Biochemist: The target is a bacterial DUF3303 domain-containing protein: MRMMMKVSFPVEKANKALKEGMLQKTVMGFAETAKPEAVYFTTEYGKRTGLLFFEMNDSTMMPSLAEPFFQNLDAEVTWSPVMNLVDLKAGLEKSGKII

The starting design is an 83-residue minibinder: GKESLEEKYRRLRIMVQILLWIKQGEEEEEDLTEEQRKFKALAEEAAELMEKVDEVEDTDPEGAEKYLDAIEALFDKLRELLN

Structure prediction before any mutation:
């Protein structure tokens, strides 16, 4: 299942983690584990925010992906299943509602 | 399974993008520790190598793979630096 993991970091914690190398370690660890297909970086409510797109085989992946962000960065983590255009077309065809 | 060249390219490109996002924090050179200066230098080198991958990927896939291997070696050094 295609998933978006959104991670937002408190400003002071992220500044400290950047100086200490913890931000780098945590985000690189995610990239090696989840092997994301796409990443986007923005700010949200004044906080550094990552939008990380990857394949989730099942929900048992969630603790290993999220806990490093919780513990190392005090991050806010949210999860959203997502579709690209191929997924959307296939889903609508399966439902029998559009082609 | 064994990682294909395309999978390796995509993985390392994403890792370099993450590394550059982290580096965007504006620090004066004089405020950086020695470890932070080494990290910044390795990040800049990785980004330069990725540009070379992008320049040759369509015309010299063996050369592109050599640049990708060099980038992966830099990430090994970055991991050691962050421990």
């Amino acid at each position: 299942m295609r998933m978006m993991m959104k991670v937002s970091f408190p400003v002071e914690k992220a500044n400290k983690a950047l100086k200490e190398g913890m931000l780098q370690k945590t985000v690189m660890g995610f990239a090696e584990t989840a092997k994301p297909e796409a990443v986007y970086f923005t700010t949200e409510y004044g906080k550094r925010t990552g939008l990380l797109f990857f394949e989730m085989n099942d929900s048992t992946m969630m603790p290993s992906l999220a806990e490093p962000f919780f513990q190392n960065l005090d991050a806010e983590v949210t999860w959203s299943p997502v579709m690209n255009l191929v997924d959307l077309k296939a889903g609508l065809e399966k439902s029998g509602k559009i082609i | 399974g064994k990682e294909s060249l395309e999978e390796k390219y995509r993985r390392l490109r994403i890792m370099v993008q993450i590394l550059l996002w982290i580096k965007q924090g504006e620090e004066e050179e004089e405020d950086l520790t020695e470890e932070q200066r080494k990290f910044k230098a390795l990040a800049e080198e990785a980004a330069e190598l990725m540009e070379k991958v992008d320049e040759v990927e369509d015309t010299d896939p063996e050369g592109a793979e050599k640049y990708l291997d060099a980038i992966e070696a830099l990430f090994d050094k970055l991991r050691e630096l962050l421990n």

How does it sit?

Structural biologist: Every structure and outcome here is computed, not measured. The binder's first helix lays I14 against target P36, E37 and V39, and M15 against target E32. Its I18, W21 and I22 cover a largely hydrophobic patch including target L23, V27 and F41. From the second helix, Q36 and F39 reach target K19 and Q24. From the third, F75 meets target M28, R79 forms a salt bridge with target E32, and L82 rests on target G21, Q24 and K25.

Biochemist: Call our running best the template. Does W21Y outperform it?

Structural biologist: No, predicted binding is on par, so the template stays. This first-helix tryptophan touches target F9, V27 and F41. Tyrosine keeps only F41, apparently enough here.

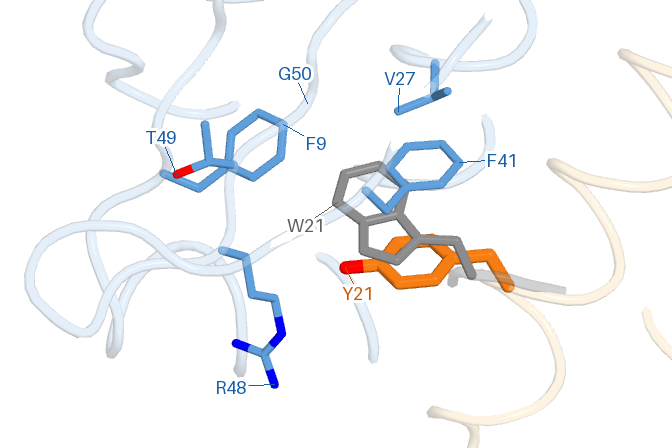
W21Y, old side chain gray and new orange, with target residues including F9, V27 and F41 in blue. Here and below, any dashes link polar atoms that lie close in one sampled model; a bond that most other predictions lack is treated as absent in the text.

Biochemist: If we make E29L, do we lose affinity?

Structural biologist: No, predicted affinity rises, and this becomes the template. The glutamate, ending the first helix, has no lasting contact; leucine leans on target K19, plausibly against its hydrocarbon stem.

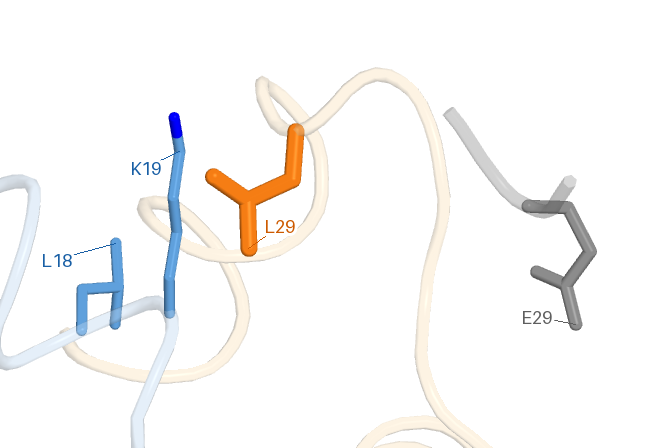
E29L near target L18 and K19, with the old binder laid onto the new pose.

Biochemist: Should I14Y count as a gain-of-binding variant?

Structural biologist: No, it loses heavily in the prediction, so I14 stays. Isoleucine sits on the target strand at E37, A38 and V39. With tyrosine the binder cannot be placed reliably; perhaps the ring is too bulky.

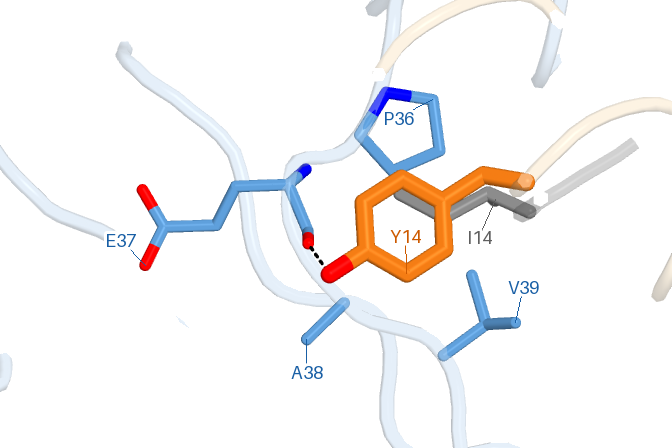
I14Y with target P36, E37, A38 and V39.

Biochemist: How does E30G rank against the template?

Structural biologist: Above it in predicted binding, so it carries forward. Neither residue in this binder loop steadily touches the target, but neighbouring L29 gains target N15 and L18. Glycine's flexibility may let that leucine settle.

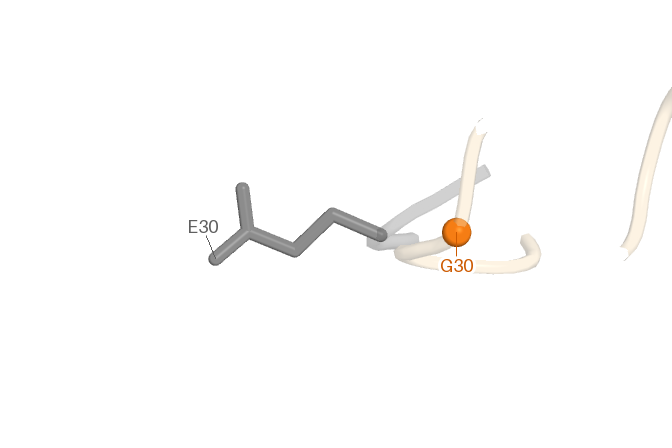
E30G, with no target residue close enough to draw.

Biochemist: What is the effect of D76N?

Structural biologist: Neutral, as modelled, so D76 stays. Neither side chain engages the target from this third-helix position.

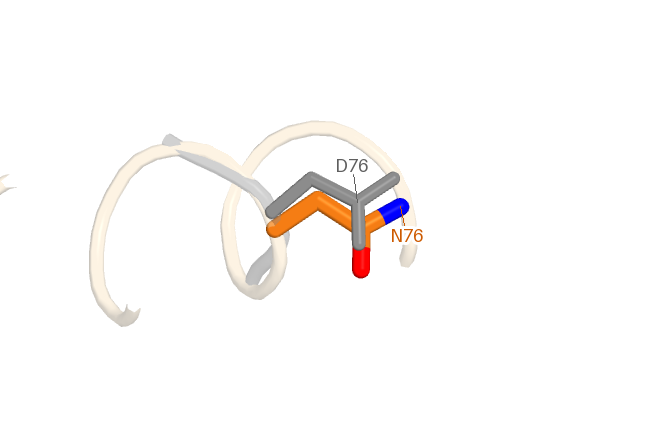
D76N, with no target residue close enough to draw.

Biochemist: Does E35R make the binder stickier?

Structural biologist: Yes, it is predicted to be stickier, and it is kept. Glutamate has no stable partner, whereas arginine reaches from the second helix to hydrogen-bond with the backbone of target K19. A long hydrogen-bond donor seems to suit this spot.

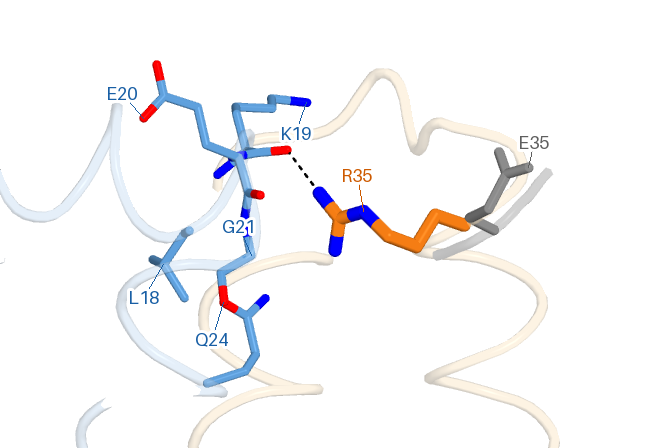
E35R with target residues including K19, E20 and G21.

Biochemist: Does W21Y outperform this newer template?

Structural biologist: No, it is predicted to underperform and is dropped. Tryptophan now touches target F9, L23, F41 and R48, and tyrosine only F41, so the smaller ring may have more to lose here.

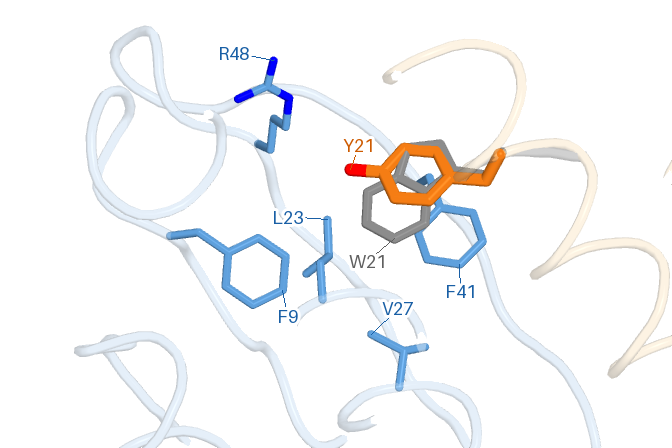
W21Y with target F9, L23, V27, F41 and R48.

Biochemist: Do we lose affinity with R79K?

Structural biologist: No, computed affinity holds about level, and the template is unchanged. Either positive side chain forms the salt bridge with target E32.

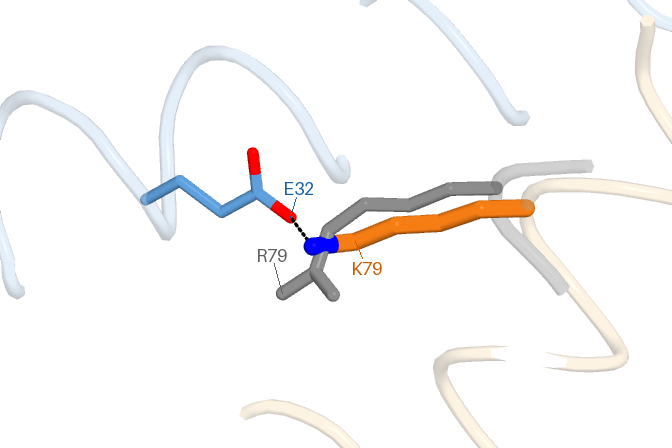
R79K with target E32.

Biochemist: Is I14L a gain-of-binding variant?

Structural biologist: No, predicted binding falls sharply, so it is discarded. Isoleucine's fit against target E37, A38 and V39 gives way to an uncertain pose. Leucine is the same size, so bulk alone cannot explain both losses here; isoleucine's branching near the backbone probably matters.

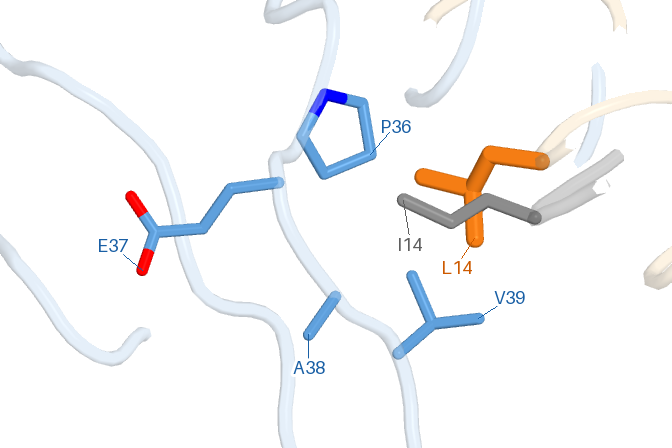
I14L with target P36, E37, A38 and V39.

Biochemist: Where does E26L rank?

Structural biologist: Above the template in the prediction, and it takes over. This first-helix position gives up a hydrogen bond to target Q24 but still touches target L18, while binder I22 gains target L18 and L23. Leucine likely suits those nonpolar neighbours better than a charge does.

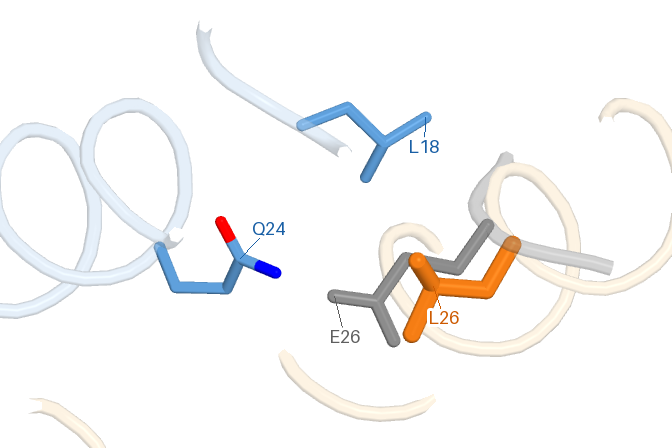
E26L with target L18 and Q24.

Biochemist: What does Q36D do to binding?

Structural biologist: Little, by prediction, so Q36 remains. A hydrogen bond to the backbone of target K19 becomes a salt bridge with that lysine. Binder D31 and R35 also gain hydrogen bonds, yet the added contacts bring no clear benefit.

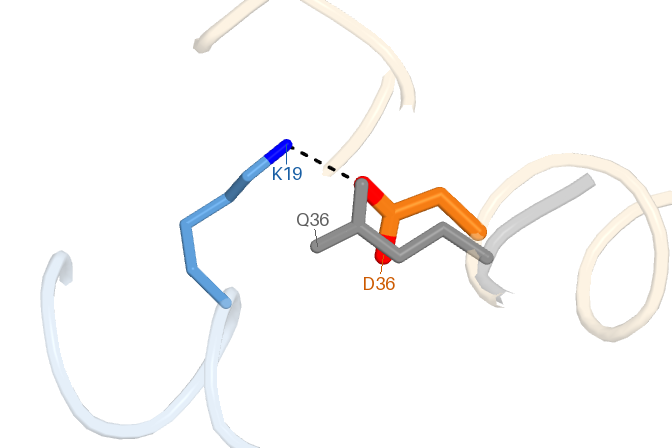
Q36D with target K19.

Biochemist: Is the binder stickier with W21Q?

Structural biologist: No, it is modelled as far less sticky, and W21 stays. Glutamine retains target F41 but loses F9, L23 and R48. Tyrosine loses those too at less cost, suggesting that an aromatic ring matters here.

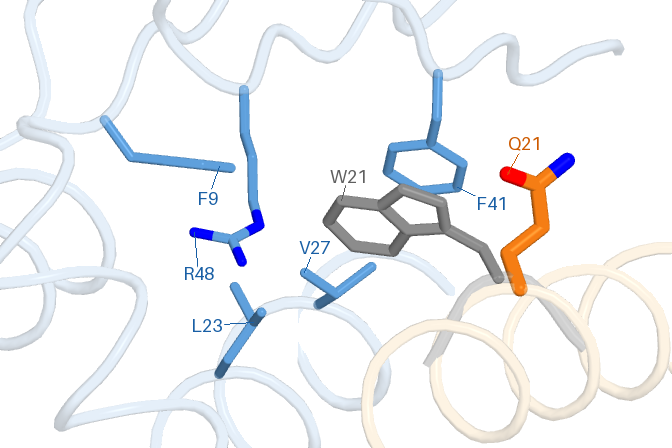
W21Q with target F9, L23, V27, F41 and R48.

Biochemist: Does R79K outperform the present template?

Structural biologist: No, it is again predicted to be on par and is not adopted. The salt bridge to target E32 persists, so charge seems more important than shape.

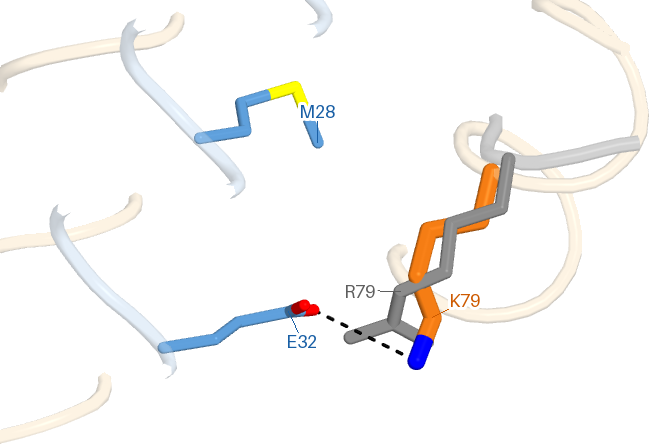
R79K with target M28 and E32.

Biochemist: If we combine Q17T, I22F and D31G, do we lose affinity?

Structural biologist: Yes, predicted affinity falls steeply, and the template stands. In the first helix, Q17 rests on target V39, which threonine only grazes. Binder position 22 trades target L18 for V27, keeping L23 and Q24. Loop position 31 has no steady contact either way. No single substitution can take the blame.

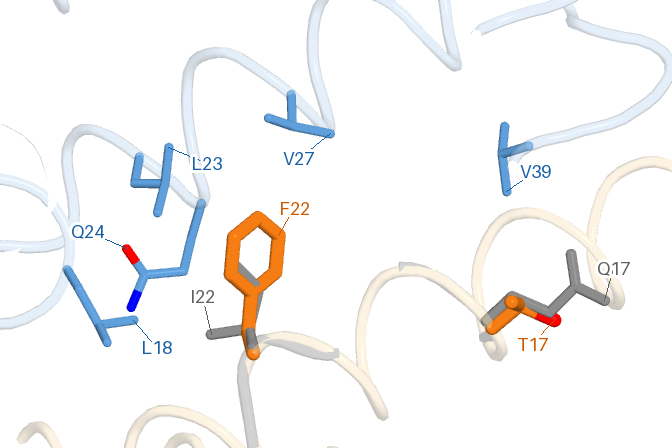
I22F and Q17T with target L18, L23, Q24, V27 and V39.

Biochemist: Should I18K be considered a gain of binding?

Structural biologist: No, a large loss is predicted, so I18 stays. Isoleucine lies against target V27 and F41, while the lysine variant has no dependable pose. Burying a charge in that hydrophobic patch is probably costly.

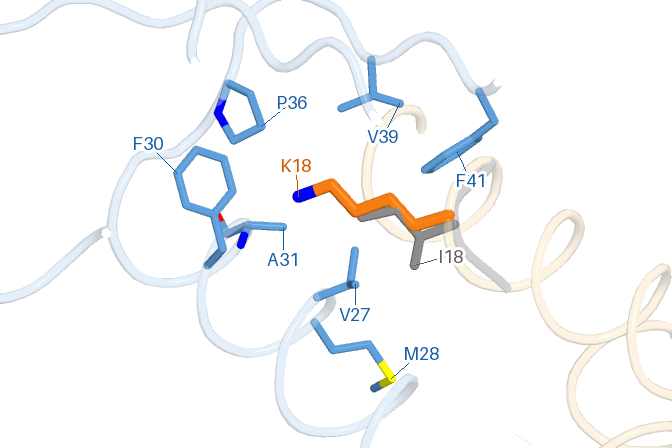
I18K laid onto the earlier design's pose, with target residues including V27, V39 and F41.

Biochemist: How does a variant with E7D, W21Y and F75V rank?

Structural biologist: Above the template in computed binding, so all three carry forward. First-helix position 7 has no regular contact before or after. Tyrosine again keeps only target F41, and valine just brushes target M28, where F75 packed. These contacts don't explain the gain, and no substitution earns individual credit.

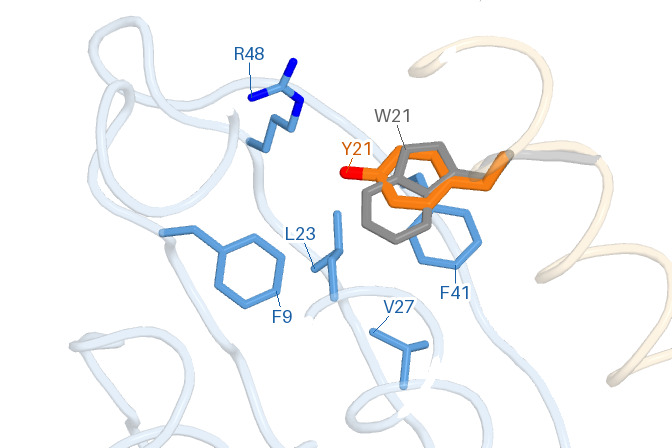
W21Y with target F9, L23, V27, F41 and R48.

Biochemist: What is the effect of L19P?

Structural biologist: Strongly negative in the prediction, so it is dropped. Binder L19 touches target M28; with proline, no trustworthy pose emerges. Proline lacks the backbone hydrogen a helix needs and likely distorts the first helix.

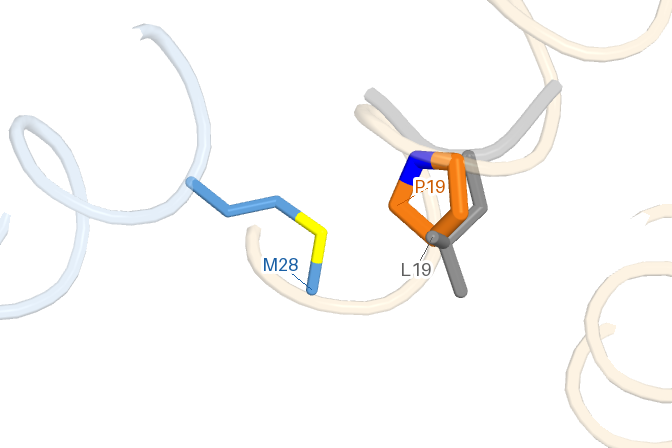
L19P with target M28.

Biochemist: Does I22F alone make the binder stickier?

Structural biologist: Yes, it is expected to be stickier and becomes the template. Isoleucine here touches only target Q24; phenylalanine adds L23 and V27, plausibly filling the hydrophobic patch better. That hints that Q17T or D31G hurt the earlier combination, although the template also differs now, with Y21 next door.

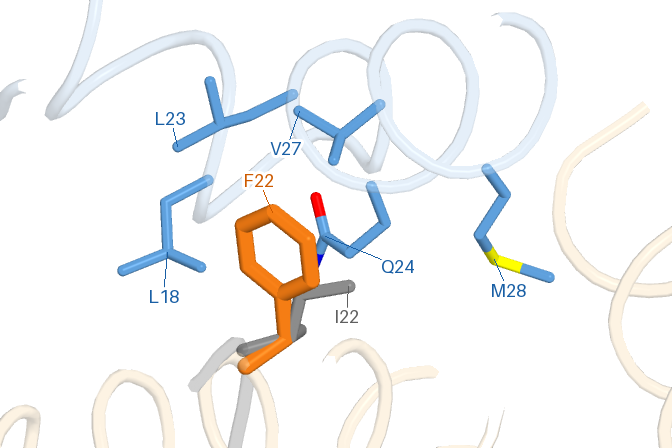
I22F with target L18, L23, Q24, V27 and M28.

Biochemist: Which design is best overall?

Structural biologist: That one, with a confidently modelled interface and predicted binding far better than the start. It carries E7D, W21Y, I22F, E26L, E29L, E30G, E35R and F75V: GKESLEDKYRRLRIMVQILLYFKQGLEELGDLTERQRKFKALAEEAAELMEKVDEVEDTDPEGAEKYLDAIEALVDKLRELLN

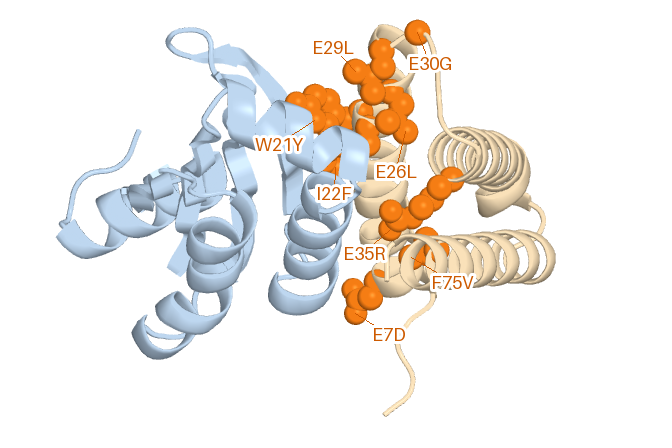
The final complex, target pale blue and binder pale orange, with side chains that differ from the start as orange spheres.

Biochemist: So what does this target want from a binder?

Structural biologist: The predictions favor an unbroken first helix with a hydrophobic face. That means isoleucine at 14 on the target's E37 to V39 strand, I18 on target V27 and F41, and L19 on target M28. Binder position 21 prefers an aromatic ring against target F41, with tryptophan matching or beating tyrosine when compared alone. Beside Y21, phenylalanine at 22 covers target L23, Q24 and V27. Leucines at 26 and 29 suit target L18 and K19, followed by glycine in the loop.

Around that face, the predictions favor arginine at 35 reaching the target backbone at K19 or E20. They accept glutamine or aspartate at 36, and arginine or lysine at 79 opposite target E32. They argue against leucine or tyrosine at 14, lysine at 18, proline at 19 and glutamine at 21, and they suggest rechecking a substitution whenever the template changes.